Student: Which surface does this minibinder cover? The target is a tRNA-binding domain-containing protein from Actinomycetota.

Target sequence: MEPAQAIQELDLVIGRVTSVAVHPGARGPSALLSLDLGGRGSREAPLPIAPDEAEKLVGSQVVCALGKEDAVVLAVHPHDAGLVLIRPDQEVEDGSPIA

Starting binder: QRRRYDYADVIWWDKETGEWKSVEVDMNDSEEDIKELVKQLKGEDSFIKLIILIILLILNGYISGLKIR

Predicted starting complex, target first:
């Protein structure tokens, strides 16, 4: 599948992390992020780091993929570093689509 | 000596099992190897497969305007 086709099939948007909570029922480090999507409302998305670590993300922008009622934050865990998030190159309007 | 093999885990929440799942990837793979890896993720939701594909394409510079931090 080509990159442009994959982007069209996902609903990729920029969200701003507004708050962090404990991710219920998860084993190991897990946090639940609240994301502000501007005119598209808000969503919650899980992240595999401790809530104290996730608090450092509040105010920052991340890329997320929207499901029906939830969201997935795009992230990767390099073996020689902590979790790394995918972000816009510069600050943009909350809820901006990736396209 | 700038790099050895750089590996990373792509991690996602699996709502059906209530667990974090992961796949180990080579951060220096070609576009063709990335596509093949995603095809081999049998049993996963197509939504999750697309997310994994997009992450790997971004990491390898195939999608512009984004960065990892």
């Amino acid at each position: 599948m080509e990159p442009a086709q994959a982007i069209q099939e996902l609903d990729l948007v920029i969200g701003r992390v507004t708050s962090v909570a404990v991710h219920p029922g998860a084993r190991g480090p897990s946090a639940l992020l609240s994301l502000d999507l501007g005119g598209r409302g808000s969503r919650e998305a899980p992240l595999p780091i401790a809530p104290d670590e996730a608090e450092k993300l509040v105010g920052s922008q991340v890329v997320c993929a929207l499901g029906k009622e939830d969201a997935v934050v795009l992230a990767v865990h390099p073996h020689d570093a902590g979790l790394v998030l995918i972000r816009p190159d510069q600050e943009v309007e909350d809820g901006s689509p990736i396209a | 000596q700038r790099r050895r093999y750089d590996y990373a885990d792509v991690i996602w929440w699996d709502k059906e099992t209530g667990e974090w799942k992961s796949v180990e990837v080579d951060m220096n793979d070609s576009e063709e190897d990335i596509k093949e890896l995603v095809k081999q993720l049998k049993g996963e939701d197509s939504f999750i497969k697309l997310i994994i594909l997009i992450i790997l394409l971004i990491l390898n510079g195939y999608i512009s305007g984004l960065k990892i931090r």

Tutor: It covers a largely hydrophobic face formed by the target's N-terminal helix and several strands. The binder's second helix lies on that face, while its first and third strands pair with the target's backbone around H77 and R87. All structures and affinity changes here are computed rather than measured, and reflect how a model judges each variant's predicted interface.

Student: The starting binder is our running best. What do A8E, I55S, L57R and I63K do to it?

Tutor: They are expected to reduce affinity greatly, so the step is discarded. The original side chains touch target P78, L74 and I86, P3, and I7, respectively. With all four polar or charged, the binder cannot be placed reliably. Losing so much hydrophobic surface is a plausible cause, though no single mutation can be blamed.

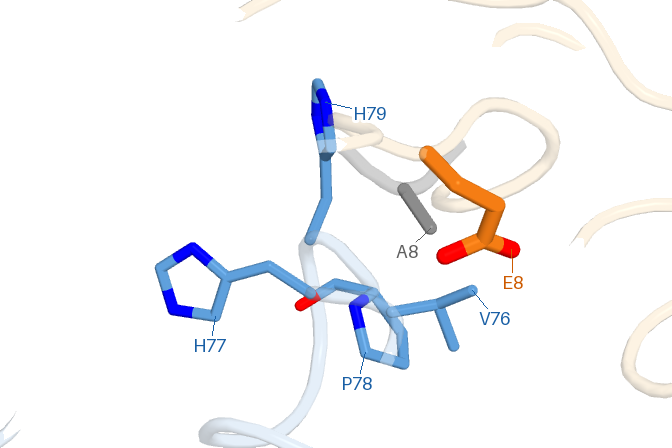
Binder A8E beside target V76, H77, P78 and H79, with the old side chain gray, the new one orange and target residues blue. The close-ups each come from a single predicted structure, whose polar contacts are dashed; only those that persist from model to model count as bonds in the text.

Student: What about I11M, L50G, L66I and I68S?

Tutor: Predicted affinity is about the same, and the running best stays. In the first strand, M11 keeps target P48 but loses H77. Helix residue G50 largely gives up target M1, A6 and L10. In the third strand, I66 trades target I86 for I98, and S68 only grazes V84. The bulk at binder positions 50 and 68 appears dispensable.

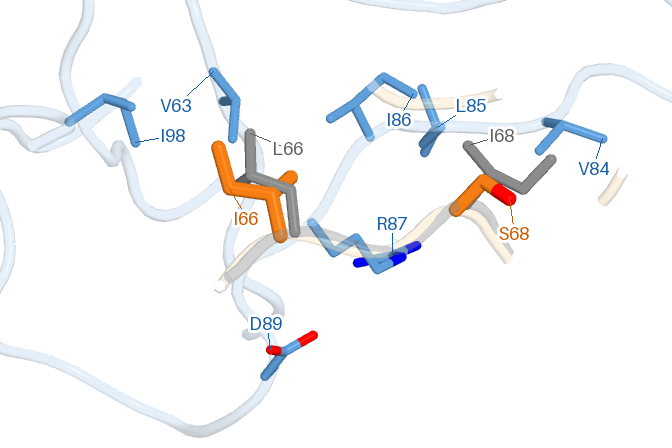
Binder L66I and I68S with target V84, I86 and I98.

Student: And W20Y with G65Y?

Tutor: Little change in affinity is expected, so neither is kept. In the second strand, Y20 retains the hydrogen bond to target S30 and adds one to the L47 backbone, but loses P46. Loop residue Y65 adds packing against target I98 and a bond to the A99 backbone. These extra contacts bring no evident net benefit.

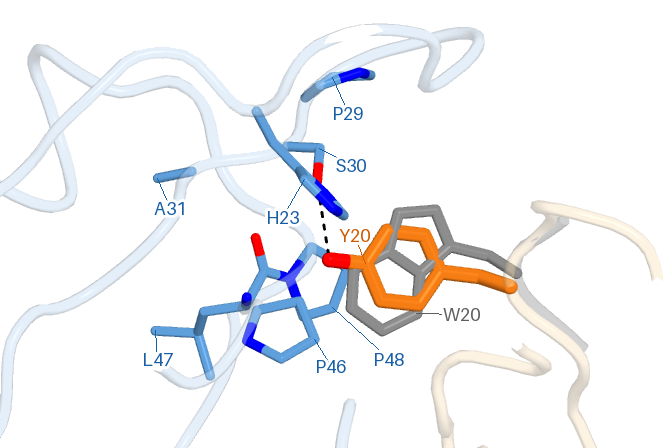
Binder W20Y among target S30, P46, L47 and P48.

Student: How do D9S and L53I fare?

Tutor: They leave expected affinity roughly unchanged and are dropped. S9 loses the hydrogen bond to target H79 but keeps its backbone pairing with H77, which may matter more. On the second helix, position 53 switches from target M1 to A6.

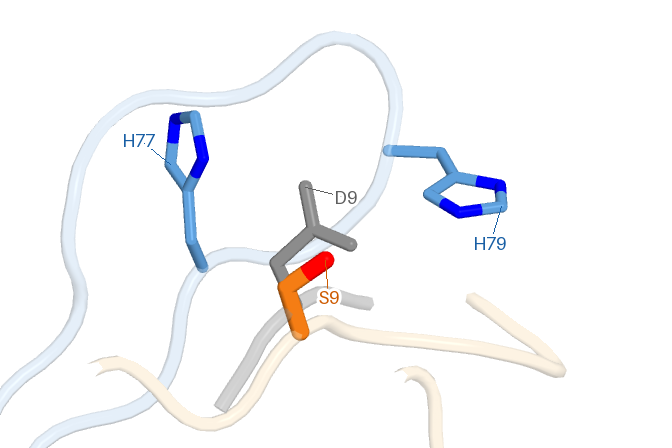
Binder D9S beside target H77 and H79.

Student: What happens with I54V and I68A?

Tutor: This pair is expected to enhance affinity and gives a new running best. Helix residue V54 still meets target A6 and L10 but loses I7, while A68 scarcely reaches target V84. Binder L66 gains target I98. Smaller side chains may let the binder settle differently, but the contacts do not clearly explain the gain.

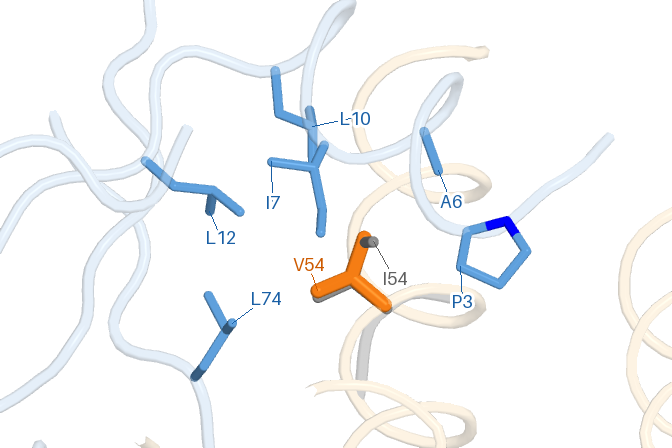
Binder I54V facing target A6, I7 and L10.

Student: From there, what of E31I, F47L and L66F?

Tutor: Affinity is predicted to hold steady, so none carries forward. In the first helix, I31 removes a negative charge near target E2. L47 keeps target L10 but loses A65, L66 and V72, while binder F66 adds target V63 and R87. Gains and losses may cancel.

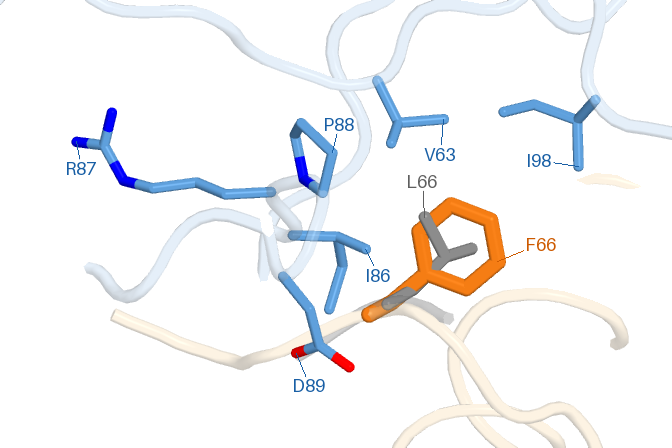
Binder L66F among target V63, I86, R87 and I98.

Student: Suppose the step is W20Y, V54F, K67W and R69I?

Tutor: That is expected to reduce affinity and is set aside. Y20 behaves as before. F54 leaves target A6 and L10 for I7, L12, L74 and I98, perhaps too much bulk beneath the helix. W67 keeps the lysine's contacts, while I69 loses a hydrogen bond to target R87. Their separate effects are unresolved.

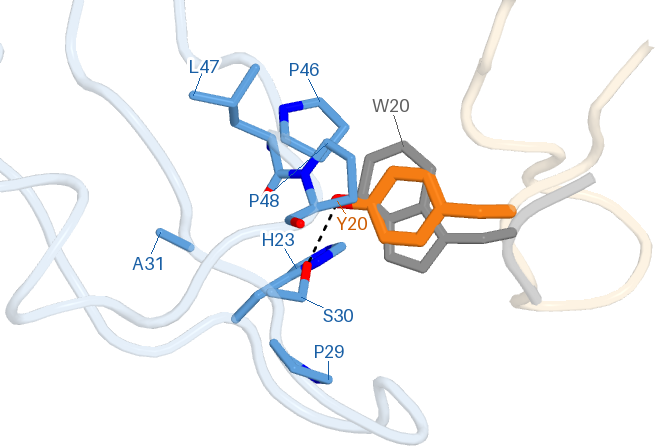
Binder W20Y near target S30, L47 and P48.

Student: What do I55Y and K67Y give?

Tutor: Reduced affinity is expected, so the running best stands. Where isoleucine touches only target L74, Y55 also bonds to its backbone and reaches A75 and V76. Y67 keeps its strand pairing and adds packing against target R87 and P88. These added contacts do not explain the decline.

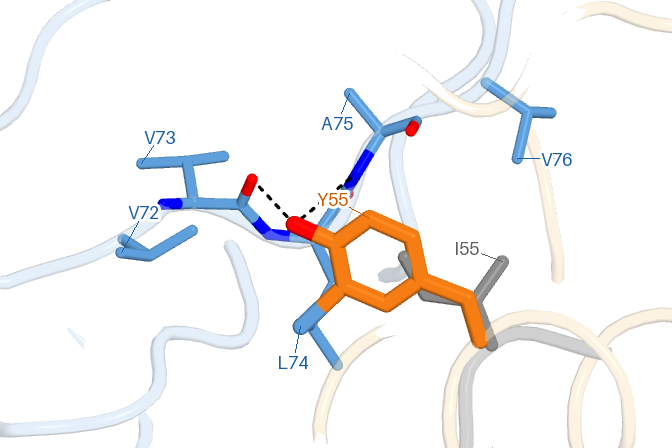
Binder I55Y against target L74, A75 and V76.

Student: How about I11H, L53A, I63T and K67E?

Tutor: A large reduction in affinity is predicted, and all are discarded. H11 hydrogen-bonds to target H77, A53 draws back from A6, and T63 still touches I7. The striking change is in the third strand, where binder positions 65, 67 and 69 lose their backbone bonds to target D89, R87 and L85. Repulsion between E67 and target D89 could contribute.

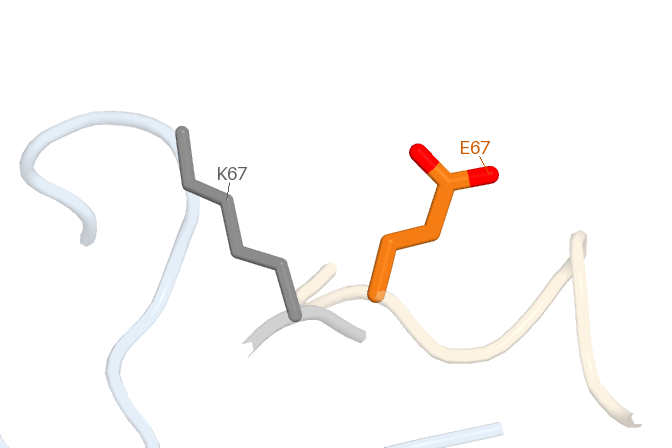
Binder K67E, with the old binder laid onto the new pose.

Student: And K35Y, L50Y and L59R?

Tutor: These are expected to reduce affinity sharply and are not kept. Beforehand, K35 forms a salt bridge with target E2, L50 rests on M1, A6 and L10, and L59 touches V76. The variant has no dependable placement, so crowding by Y50 or burial of the R59 charge remains conjecture.

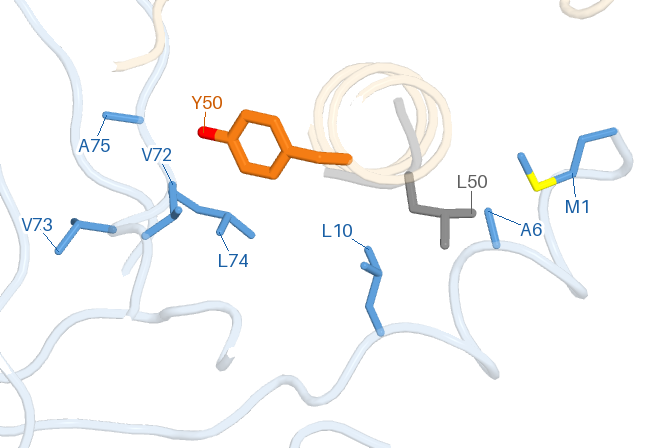
Binder L50Y with target M1, A6, L10 and L74.

Student: What follows from K35H, F47L, L66K and R69E?

Tutor: Expected affinity falls steeply, leaving the running best in place. How this variant would sit is uncertain. F47L is tolerated in an earlier combination, which directs suspicion elsewhere. L66K puts a charge where leucine meets the target's hydrophobic I86 and I98, a likely cost, though H35 and E69 also alter residues facing target E2 and R87.

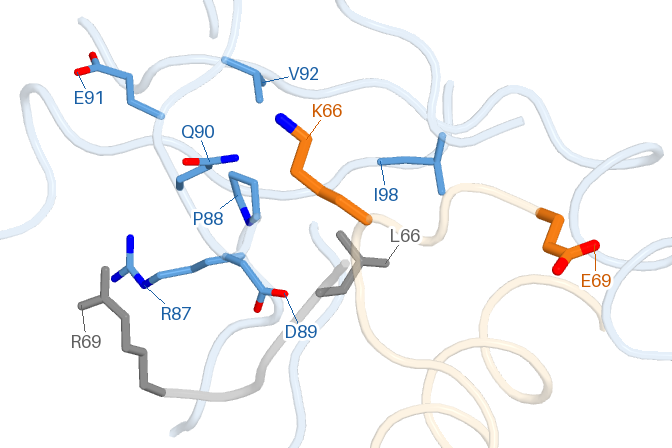
Binder L66K and R69E, laid onto the earlier design's pose, near target R87, D89 and I98.

Student: What about A8V, W13F, K35F and I55T?

Tutor: Together they are expected to enhance affinity, and all enter the running best. V8 reaches target V76 as well as P78, and F13 preserves the tryptophan's contacts with H23, A26 and P46. F35 exchanges the salt bridge for packing against target P3, while T55 only brushes L74. Binder G18 also gains a backbone bond with target R27. A closer fit of the first two strands may contribute.

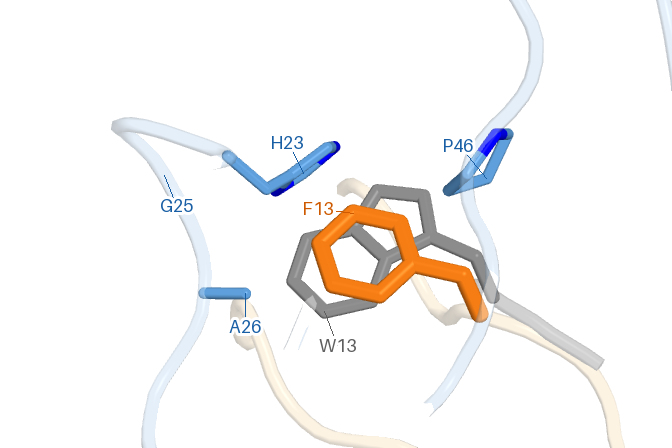
Binder W13F beside target H23, A26 and P46.

Student: How do Y7E, V54I and L66I compare with that?

Tutor: They are expected to reduce affinity, so they are dropped. In the first strand, E7 adds a hydrogen bond to target H79. I54 touches the same residues as valine, and I66 exchanges target V63 for R87 and P88. Nearby, binder I63 and K67 lose packing, suggesting a less snug fit around the third strand.

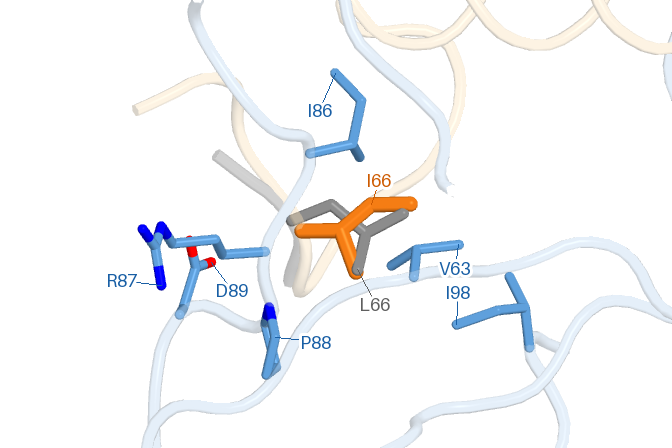
Binder L66I among target V63, I86, R87, P88 and I98.

Student: And I11E, T55S and R69S?

Tutor: The prediction is reduced affinity, and the running best is unchanged. E11 gains a hydrogen bond to target H77 but loses L83, and S55, like threonine, makes little contact. The S69 backbone bonds to target P97 instead of L85, so disturbed strand pairing may be involved.

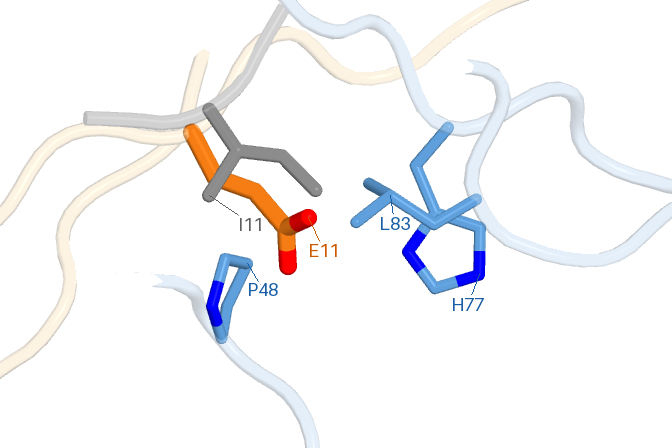
Binder I11E with target P48, H77 and L83.

Student: What do V38I, L53Y and R69S do?

Tutor: Enhanced affinity is expected, and all three carry forward. First-helix position 38 has no lasting target contact before or after, while Y53 gains target A6. This time S69 keeps the backbone bond to target L85 and hydrogen-bonds to R87, replacing an arginine that may repel it. The same mutation appears in the previous step, so R69S does not decide the outcome alone.

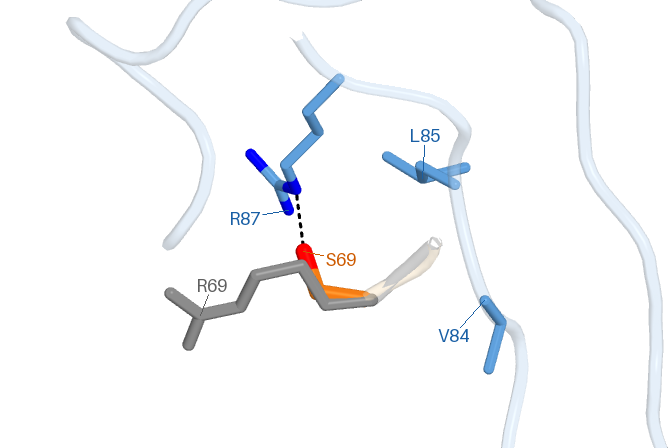
Binder R69S beside target V84, L85 and R87.

Student: What happens with Y7I and I11P?

Tutor: They are expected to enhance affinity and join the running best. I7 retains the backbone bond and packing with target H79. P11 keeps target P48 but loses L83, and binder Y5 gains target V84. Proline may hold the backbone in a suitable shape, but the contacts alone do not settle the cause.

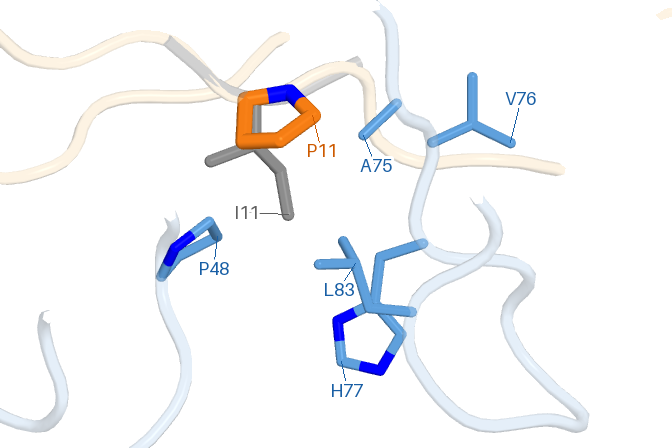
Binder I11P near target P48, H77 and L83.

Student: Which design is best overall?

Tutor: This one, with predicted affinity far above the start. It carries Y7I, A8V, I11P, W13F, K35F, V38I, L53Y, I54V, I55T, I68A and R69S.

Final binder: QRRRYDIVDVPWFDKETGEWKSVEVDMNDSEEDIFELIKQLKGEDSFIKLIIYVTLLILNGYISGLKAS

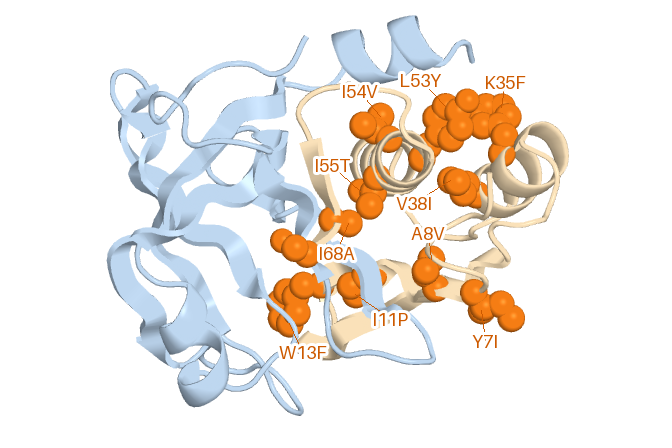
The whole final complex, with the target pale blue, the binder pale orange and side chains that differ from the start as orange spheres.

Student: So what does this target want from a binder?

Tutor: The predictions favor backbone pairing around a hydrophobic center. Binder positions 7 and 9 pair with target H79 and H77, position 18 with R27, and positions 65, 67 and 69 with D89, R87 and L85. Nonpolar binder residues at 8, 47, 51, 54, 58, 59, 63 and 66 cover the face between, with compact valine favored at 54. Aromatics at 13 and 20 meet the region around target P46, and binder K15 and E19 form salt bridges with target D70 and R27.

The favored combinations also have proline at binder position 11 and small residues at 55, 68 and 69. The predictions argue against large aromatics at 54 or 55, charges at hydrophobic positions such as 59, 63 and 66, and changes that unpair the third strand. Because the mutations come in groups, each of these single-position preferences is an inference.